A tyrosine near the C-terminus of the target, a bacterial DUF968 domain-containing protein, offers a binder both an aromatic ring and a hydrogen-bonding hydroxyl. It lies on a helix that mixes hydrophobic and acidic side chains. All structures and binding effects described here were predicted by computation, and none was measured.

Target sequence: MRKADKSHMNRIAEIGCILCDHLGYGRTPAHLHHIREGQGMSQRASNFLVVPLCPEHHQGNSGVHGLGEKGFYTRYKLSELDLLAMTIEKLYDNIR

Starting minibinder: QNEEEARKELLESITALLKFAQKRPSRDYKELLRYATKMIRKFFGEDKIARIMKKVEKETKNEEEFAIKLLKEIIKELEKMIKELQ

Co-folded model of the target and the binder:
């Protein structure tokens, strides 16, 4: 893992759960969810395709893994692309 | 913390996002393009994004073709900026 990748992941983690932020729940501690590029289990995601999600929104019944991609979108009207865009905007705001 | 490193990492993230969105079987190019131009204005300024849009407009026949080609041109410019920061 490159130094820049590790630096990026640290900045992402400092944001807190991006979905909790969106929903107005305040700042919550987050883990890193890597978004897959393309299809299949052998696809490797860029280390820059990372979003911060709390355990519930990552692995819990109301999260990405618990609901699956389709269920997550149905519940929140947000795709992984939306989450990534929101995360990047937070990084930009933190740099300013 | 190095602001220059943070800026490069942000550009890499934006580029990765746009490339990821291009590869999806079903995509909303309108929404993606809106997001891309919003972010790129912050890095390129209004004059450069306007020049890119005008160039692509001359090379395309409709809104869908414009959106696809504009997105490809934005990605090229982001990749150039990242390379210049190395």
């Amino acid at each position: 893992m490159r130094k820049a990748d590790k630096s990026h992941m640290n900045r992402i983690a400092e944001i807190g759960c991006i979905l909790c932020d969106h929903l107005g729940y305040g700042r919550t501690p987050a883990h890193l969810h890597h978004i897959r590029e393309g299809q299949g289990m052998s696809q490797r995601a860029s280390n820059f395709l990372v979003v911060p999600l709390c355990p519930e929104h990552h692995q819990g019944n109301s999260g990405v893994h618990g609901l699956g991609e389709k269920g997550f979108y149905t519940r929140y009207k947000l795709s992984e692309l939306d989450l990534l865009a929101m995360t990047i905007e937070k990084l930009y705001d933190n740099i300013r | 913390q190095n602001e220059e490193e943070a800026r490069k990492e942000l550009l890499e993230s934006i580029t990765a996002l746009l490339k990821f969105a291009q590869k999806r079987p079903s995509r909303d190019y309108k929404e993606l393009l809106r997001y891309a131009t919003k972010m790129i204005r912050k890095f390129f300024g209004e004059d450069k994004i306007a020049r890119i849009m005008k160039k692509v407009e001359k090379e395309t026949k409709n809104e869908e073709e414009f959106a696809i080609k504009l997105l490809k041109e934005i990605i090229k410019e982001l990749e150039k900026m990242i390379k210049e920061l190395q």

Each step was built on and compared with the reference, the best design up to that point. Swapped residues always belong to the binder, and their contact partners to the target.

## Step 1: Ser13 and Ala16

The binder's first helix received methionine in place of Ser13 and tyrosine in place of Ala16. The serine had hydrogen-bonded to target His8 and touched Ile88, while the alanine rested on Leu49. Computed binding went down sharply, and the start remained the reference. No reliable bound arrangement emerged, perhaps because the added bulk did not fit.

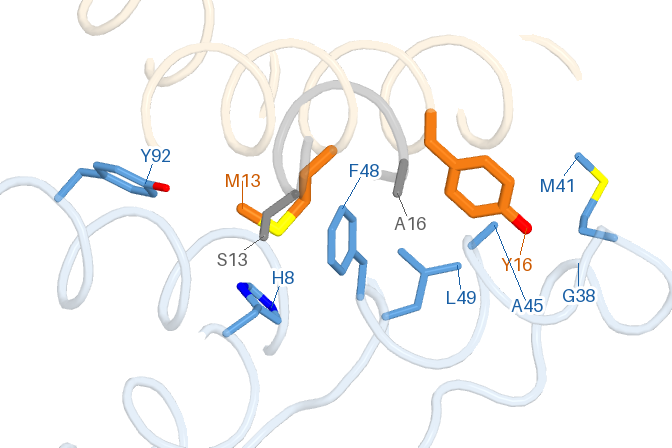
Met13 and Tyr16 near target His8, Phe48 and Leu49, with old side chains gray, new ones orange and target residues blue. Dashes in these pictures mark polar contacts in a single prediction; the text goes by what most predictions agree on, which may be fewer bonds.

## Step 2: Glu9 and Lys42

Isoleucine went in place of Glu9, which had a salt bridge to target Arg11, a hydrogen bond to Ser7 and contacts with His8 and Phe48. Threonine went in place of Lys42, which lay against Tyr92 from the second helix. The pair was predicted to be harmful and was dropped. Ile9 touched Ala4 and His8, and Thr42 hydrogen-bonded to Tyr92, apparently too little to replace what was lost.

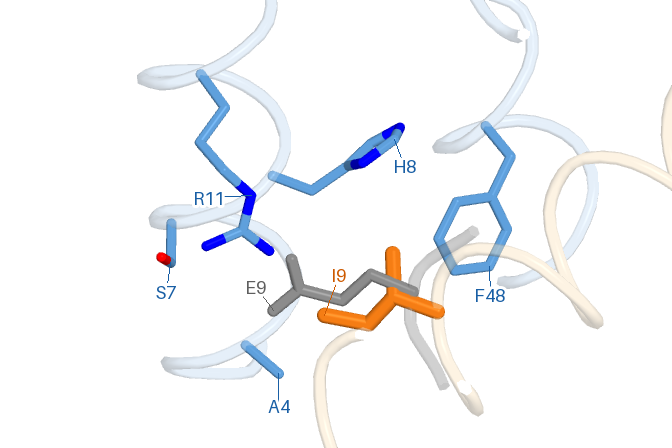
Isoleucine in place of Glu9, near target Ala4, His8 and Arg11.

## Step 3: Glu5, Glu9 and Arg24

This step put aspartate in place of Glu5, which had no lasting contact, glutamine in place of the Arg11-pairing Glu9, and leucine in place of Arg24, a loop residue grazing target Leu81. Predicted affinity decreased, so the reference stood. Asp5 and Leu24 made only faint contacts. Gln9 kept the glutamate's partners but reached Arg11 through a neutral hydrogen bond, possibly a poorer link.

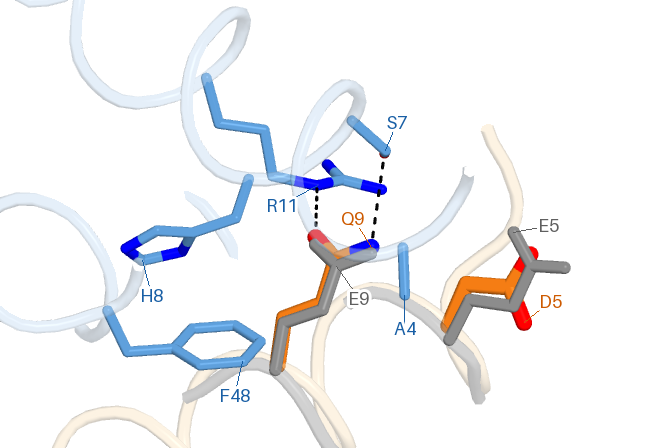
Gln9 and Asp5 near target Ser7, His8 and Arg11.

## Step 4: Glu12, Ile14 and Lys38

Aspartate was tried in place of Glu12, tyrosine in place of Ile14 and phenylalanine in place of Lys38. The isoleucine had touched target Ile88, while the glutamate and lysine formed salt bridges to Arg2 and Glu89 respectively. The variant was expected to be a much weaker binder and was discarded. It had no dependable placement, though disturbing two charge pairs was a plausible cause.

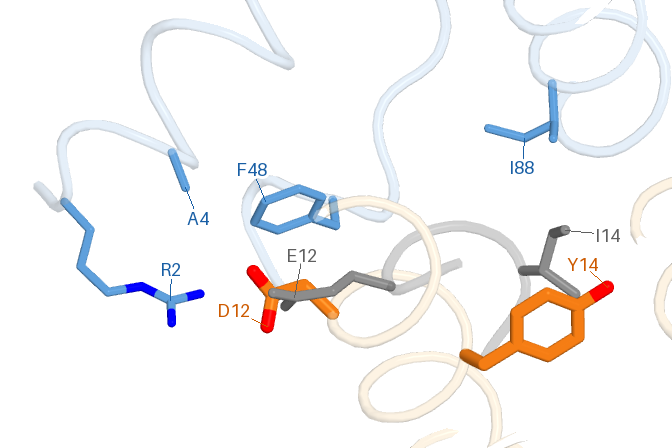
Asp12 and Tyr14 with target Arg2, Phe48 and Ile88.

## Step 5: Gln1 and Tyr35

Aspartate in place of Gln1, which hydrogen-bonded to target Arg11, accompanied valine in place of Tyr35, which leaned on Ala85 and Glu89 from the second helix. These swaps were predicted to improve binding and entered the reference. Asp1 made no stable contact, and Val35 kept both partners. The binder shifted, perhaps freed by the smaller side chain, so that its Glu9 hydrogen-bonded to target Tyr92 and its Arg24 paired with target Glu37.

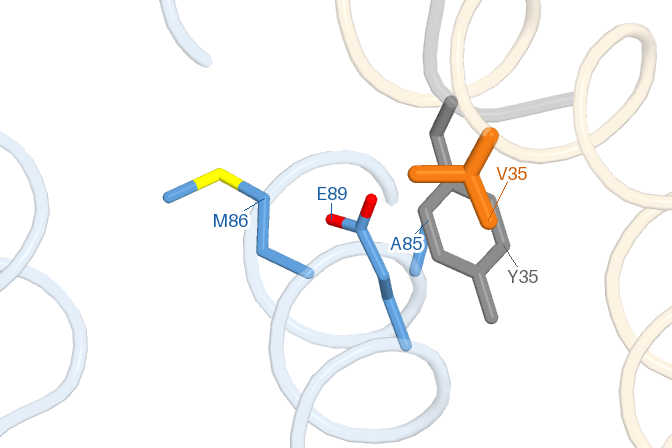
Valine in place of Tyr35 beside target Ala85 and Glu89, with the old binder overlaid on the new pose.

## Step 6: Ala6, Ser13 and Phe20

The first helix took isoleucine in place of Ala6, glutamine in place of Ser13 and alanine in place of Phe20. Ala6 had touched target Ile95, Ser13 had touched Ile88, and Phe20 had spanned Glu37, Met41, Leu49 and Leu81. Computed binding went up greatly, making this the reference. Ile6 added contact with Tyr92, Gln13 hydrogen-bonded to His8 and the Phe48 backbone, and Ala20 retained Glu37 and Leu81. Redistributing bulk may have seated the helix better, although no swap could be credited alone.

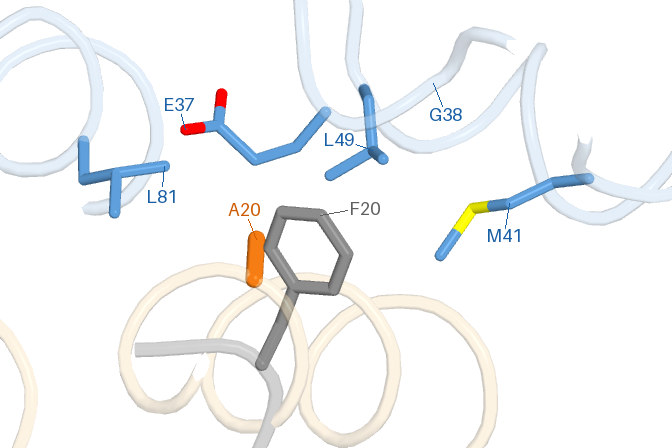
Alanine in place of Phe20, near target Glu37, Met41, Leu49 and Leu81.

## Step 7: Ala21, Lys38 and Phe43

Valine was put in place of Ala21, which brushed target Leu81, arginine in place of Lys38, which bridged Glu89 and Asp93, and methionine in place of Phe43, which covered Tyr92 and Ile95. The combination was predicted to be very harmful and was rejected. Val21 lost Leu81, Arg38 lost Asp93 and Met43 lost Ile95. The binder also moved, taking its Ile6 and Glu9 off target Tyr92, which probably added to the cost.

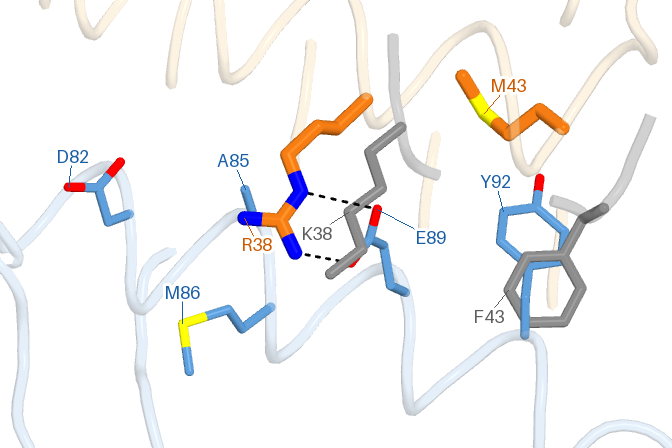
Arg38 and Met43 near target Glu89 and Tyr92, with the old binder superposed on the new pose.

## Step 8: Asp1 and Lys38

Glutamine returned in place of Asp1, which had no regular partner, alongside arginine in place of the doubly bridged Lys38. Predicted affinity fell, leaving the reference unchanged. Gln1 touched target Arg11, while Arg38 met Ala85 and Glu89 but not Asp93. A shift that reduced packing on Tyr92 may have mattered more than either side chain's own contacts.

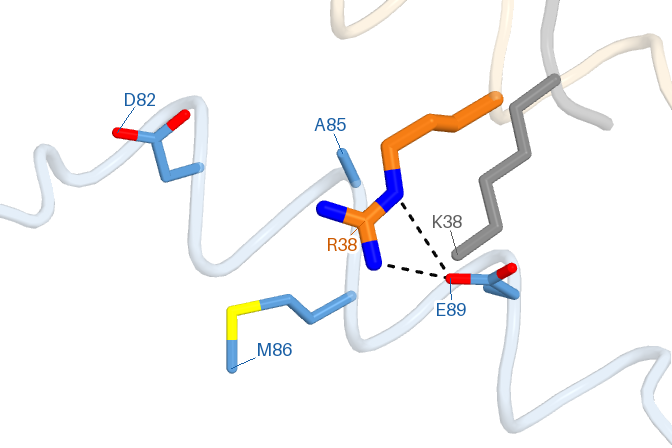
Arginine in place of Lys38 near target Ala85 and Glu89, with the old binder overlaid on the new pose.

## Step 9: Glu9 and Leu17

Isoleucine was introduced in place of Glu9, by then engaged with target Arg11, Phe48 and Tyr92, and alanine in place of Leu17, which sat against Leu81, Leu84, Ala85 and Ile88. The design was expected to be a stronger binder and became the reference. Ile9 lay on His8 and Phe48, Ala17 only skimmed the surface, and binder Gln13 traded its earlier hydrogen bonds for one to target Tyr92. Since Ile9 had featured in a predicted loss in step 2, its value probably depended on context, or the gain came from Ala17.

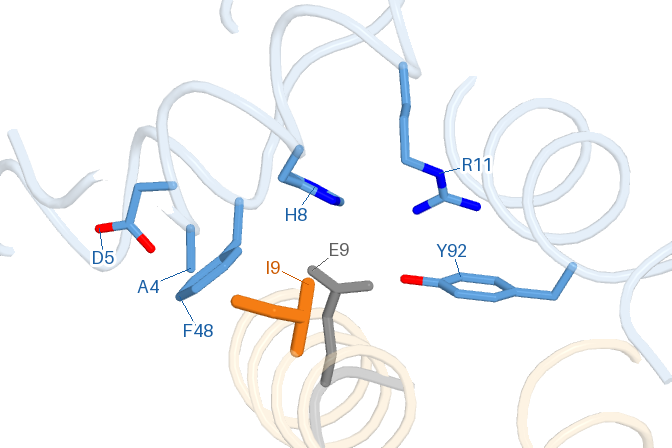
Isoleucine in place of Glu9, near target His8, Phe48 and Tyr92.

## Step 10: Arg34 and Lys42

The second helix received serine in place of Arg34, a salt-bridge partner of target Glu89, and isoleucine in place of Lys42, which hydrogen-bonded to the backbone of Asp93 and Ile95. This was predicted to impair binding severely and was not kept. The binder docked differently, with Ser34 unengaged and Ile42 on Ile88, Glu89 and Tyr92. Removing two positive charges beside an acidic surface was a likely cause.

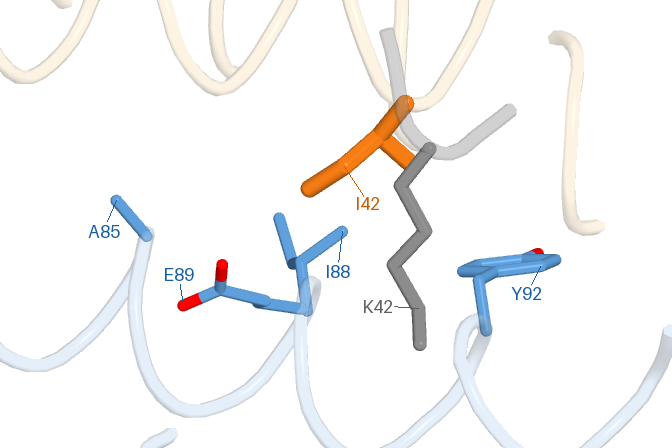
Isoleucine in place of Lys42 near target Ile88, Glu89 and Tyr92, with the old binder superposed on the new pose.

## Step 11: Glu3 and Lys42

Lysine in place of Glu3, which grazed target Arg96, was combined with threonine in place of the backbone-bonding Lys42. Computed binding went down, and the reference held. The binder shifted, Lys3 scarcely reached Ile95, and Thr42 had no consistent partner. Threonine was presumably too short to reproduce the lysine's hydrogen bonds.

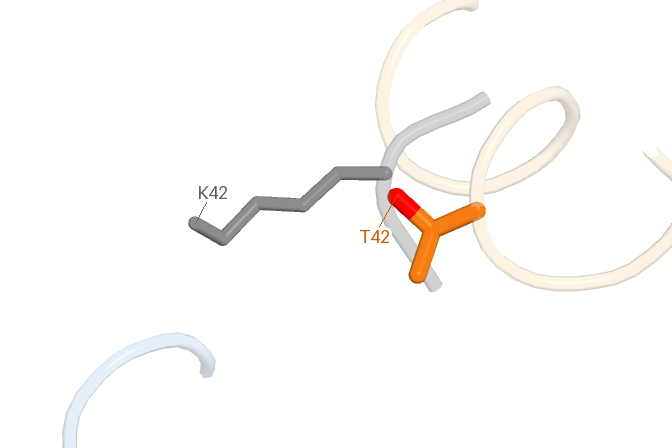
Threonine in place of Lys42, with the old binder overlaid on the new pose and no target residue near enough to draw.

## Step 12: Ala21 and Met39

Tyrosine went in place of Ala21, at the edge of target Leu81, and lysine in place of Met39, which lay along Glu89 and Tyr92. Predicted affinity decreased steeply, and both swaps were abandoned. Tyr21 pressed on Leu81, and Lys39 gained backbone hydrogen bonds and a salt bridge to Asp93 but left Tyr92. Crowding at position 21 or the cost of burying a charge could have outweighed these gains.

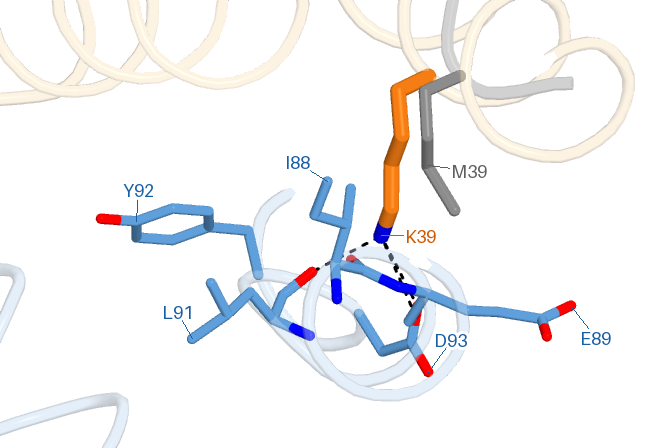
Lysine in place of Met39, among target Glu89, Leu91, Tyr92 and Asp93.

## Step 13: Glu3 and Val35

Asparagine was tried in place of Glu3, marginally in touch with target Arg96, and histidine in place of Val35, now nestled against Ala85, Ile88 and Glu89. The result was expected to be a far weaker binder and was set aside. Asn3 had no partner, and His35 hydrogen-bonded to Glu89 but lost Ile88. As with the original tyrosine, a ring may have been too bulky here.

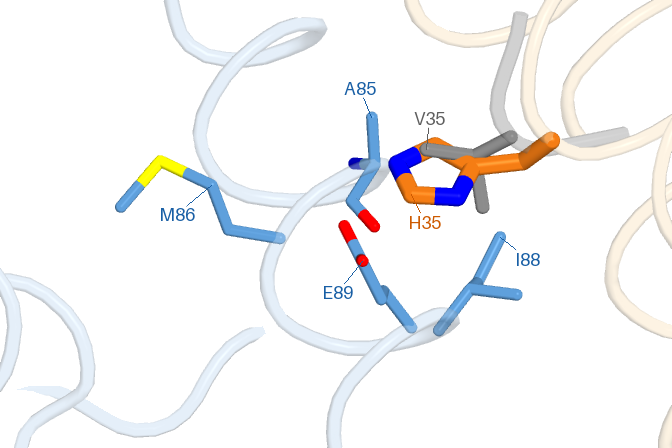
Histidine in place of Val35, beside target Ala85, Ile88 and Glu89.

## Step 14: Asp1, Arg34 and Lys38

Glutamine in place of the unengaged Asp1 came with lysine in place of Arg34 and arginine in place of Lys38. Both basic residues had paired with target Glu89, and Lys38 also with Asp93. The swaps were predicted to be harmless but brought no gain, so the reference stayed. Gln1 hydrogen-bonded to Arg11, Lys34 disengaged, and Arg38 held only Glu89. The contacts did not explain why two of these swaps had fared worse in step 8.

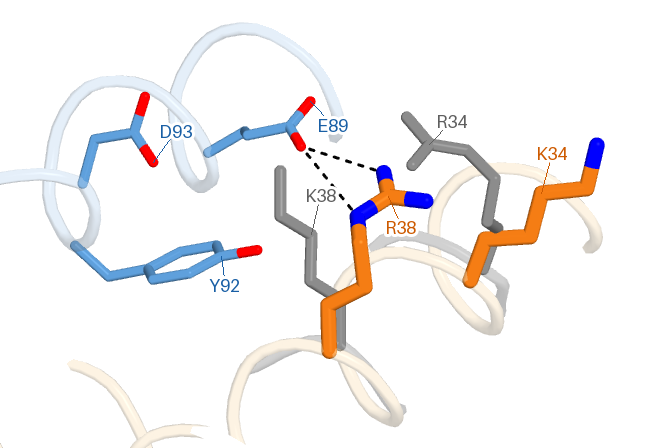
Arg38 and Lys34 near target Glu89 and Asp93.

## Step 15: Ala17 and Ala21

Phenylalanine was put in place of Ala17, which lightly touched target Leu49, Leu84 and Ile88, and valine in place of Ala21, beside Leu81. Computed binding dropped markedly, and the alanines were retained. Val21 still only brushed Leu81, while Phe17 covered Leu81, Leu84, Ala85 and Ile88. The extra bulk probably displaced the helix, since binder Ile6 and Gln13 lost their links to target Tyr92.

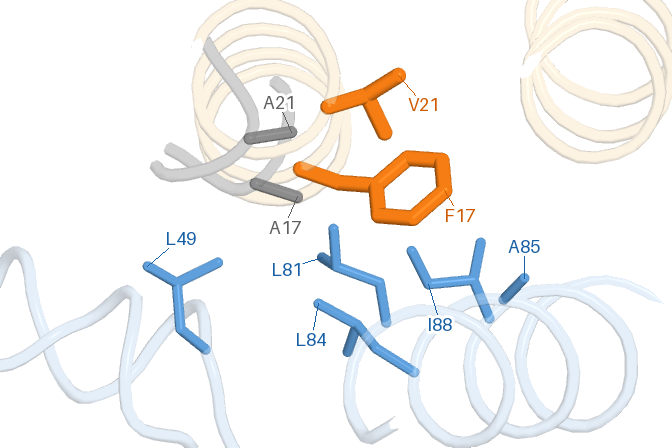
Phe17 and Val21 facing target Leu81, Leu84, Ala85 and Ile88.

## Step 16: Glu3 and Glu31

Serine went in place of Glu3, near target Arg96, and aspartate in place of Glu31, which touched Ala85 close to the like-charged Glu89. Predicted affinity was essentially unchanged, and neither swap was adopted. Ser3 had no lasting contact, and Asp31 sat near Asp82, seemingly exchanging one repulsion for another.

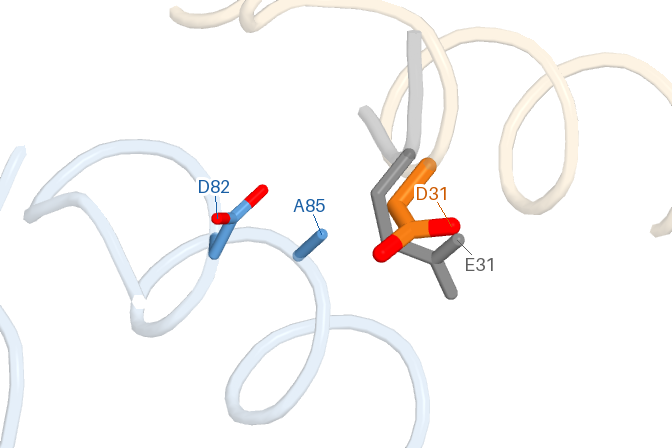
Aspartate in place of Glu31, near target Asp82 and Ala85.

## Step 17: Ile6 and Gln13

Asparagine was introduced in place of both Ile6, which lay on target Tyr92 and Ile95, and Gln13, which touched Phe48 and Ile88 and hydrogen-bonded to Tyr92. The pair was predicted to impair binding and was rejected. Asn6 only grazed its partners, and Asn13 kept the packing without the hydrogen bond, suggesting that one was too polar and the other too short.

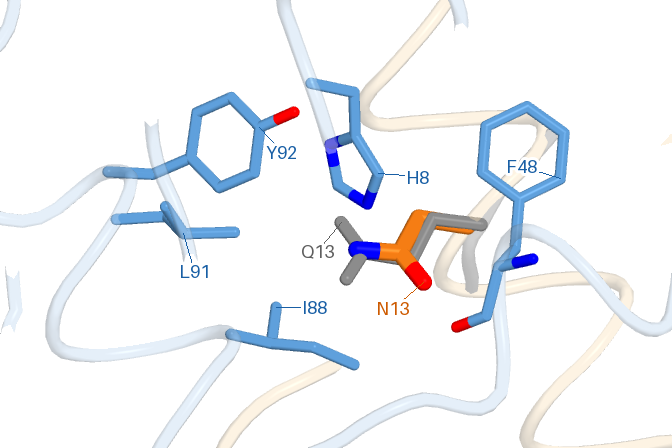
Asparagine in place of Gln13, near target Phe48, Ile88 and Tyr92.

## What the predictions favored

The best design was that of step 9, which also carried the swaps of steps 5 and 6. It had a confidently modelled interface and was expected to be a far stronger binder than the start.

Final minibinder: DNEEEIRKILLEQITAALKAAQKRPSRDYKELLRVATKMIRKFFGEDKIARIMKKVEKETKNEEEFAIKLLKEIIKELEKMIKELQ

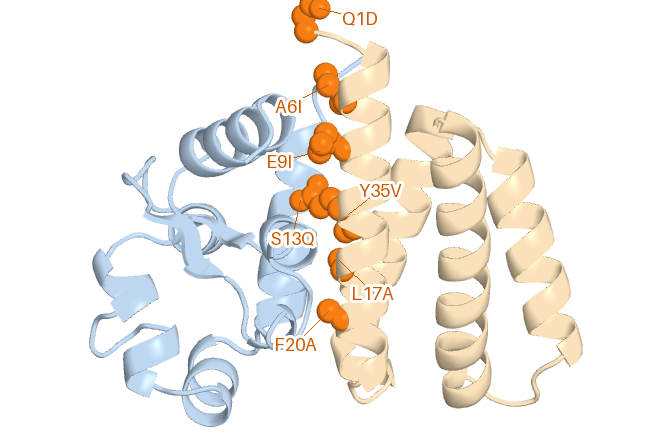
The whole final complex, with the target pale blue, the binder pale orange and side chains differing from the start as orange spheres.

Although swaps were always tested in groups, the predictions favored enclosing target Tyr92 with hydrophobic side chains, here binder Ile6, Leu10, Met39 and Phe43, with Gln13 long enough to hydrogen-bond to it. Binder Ile9 and Ala16 covered target Phe48, and a compact valine at position 35 suited target Ala85 and Ile88. At the rim, long basic side chains at binder positions 24, 34, 38 and 42 met target Glu37, Glu69, Glu89, Asp93 and nearby backbone, while binder Glu12 paired with target Arg44.

Facing target Leu49, Leu81 and Leu84, the predictions favored alanines at binder positions 16, 17, 20 and 21. They argued against adding bulk there, placing a ring at position 35, burying a charge at position 39 or shortening Lys42.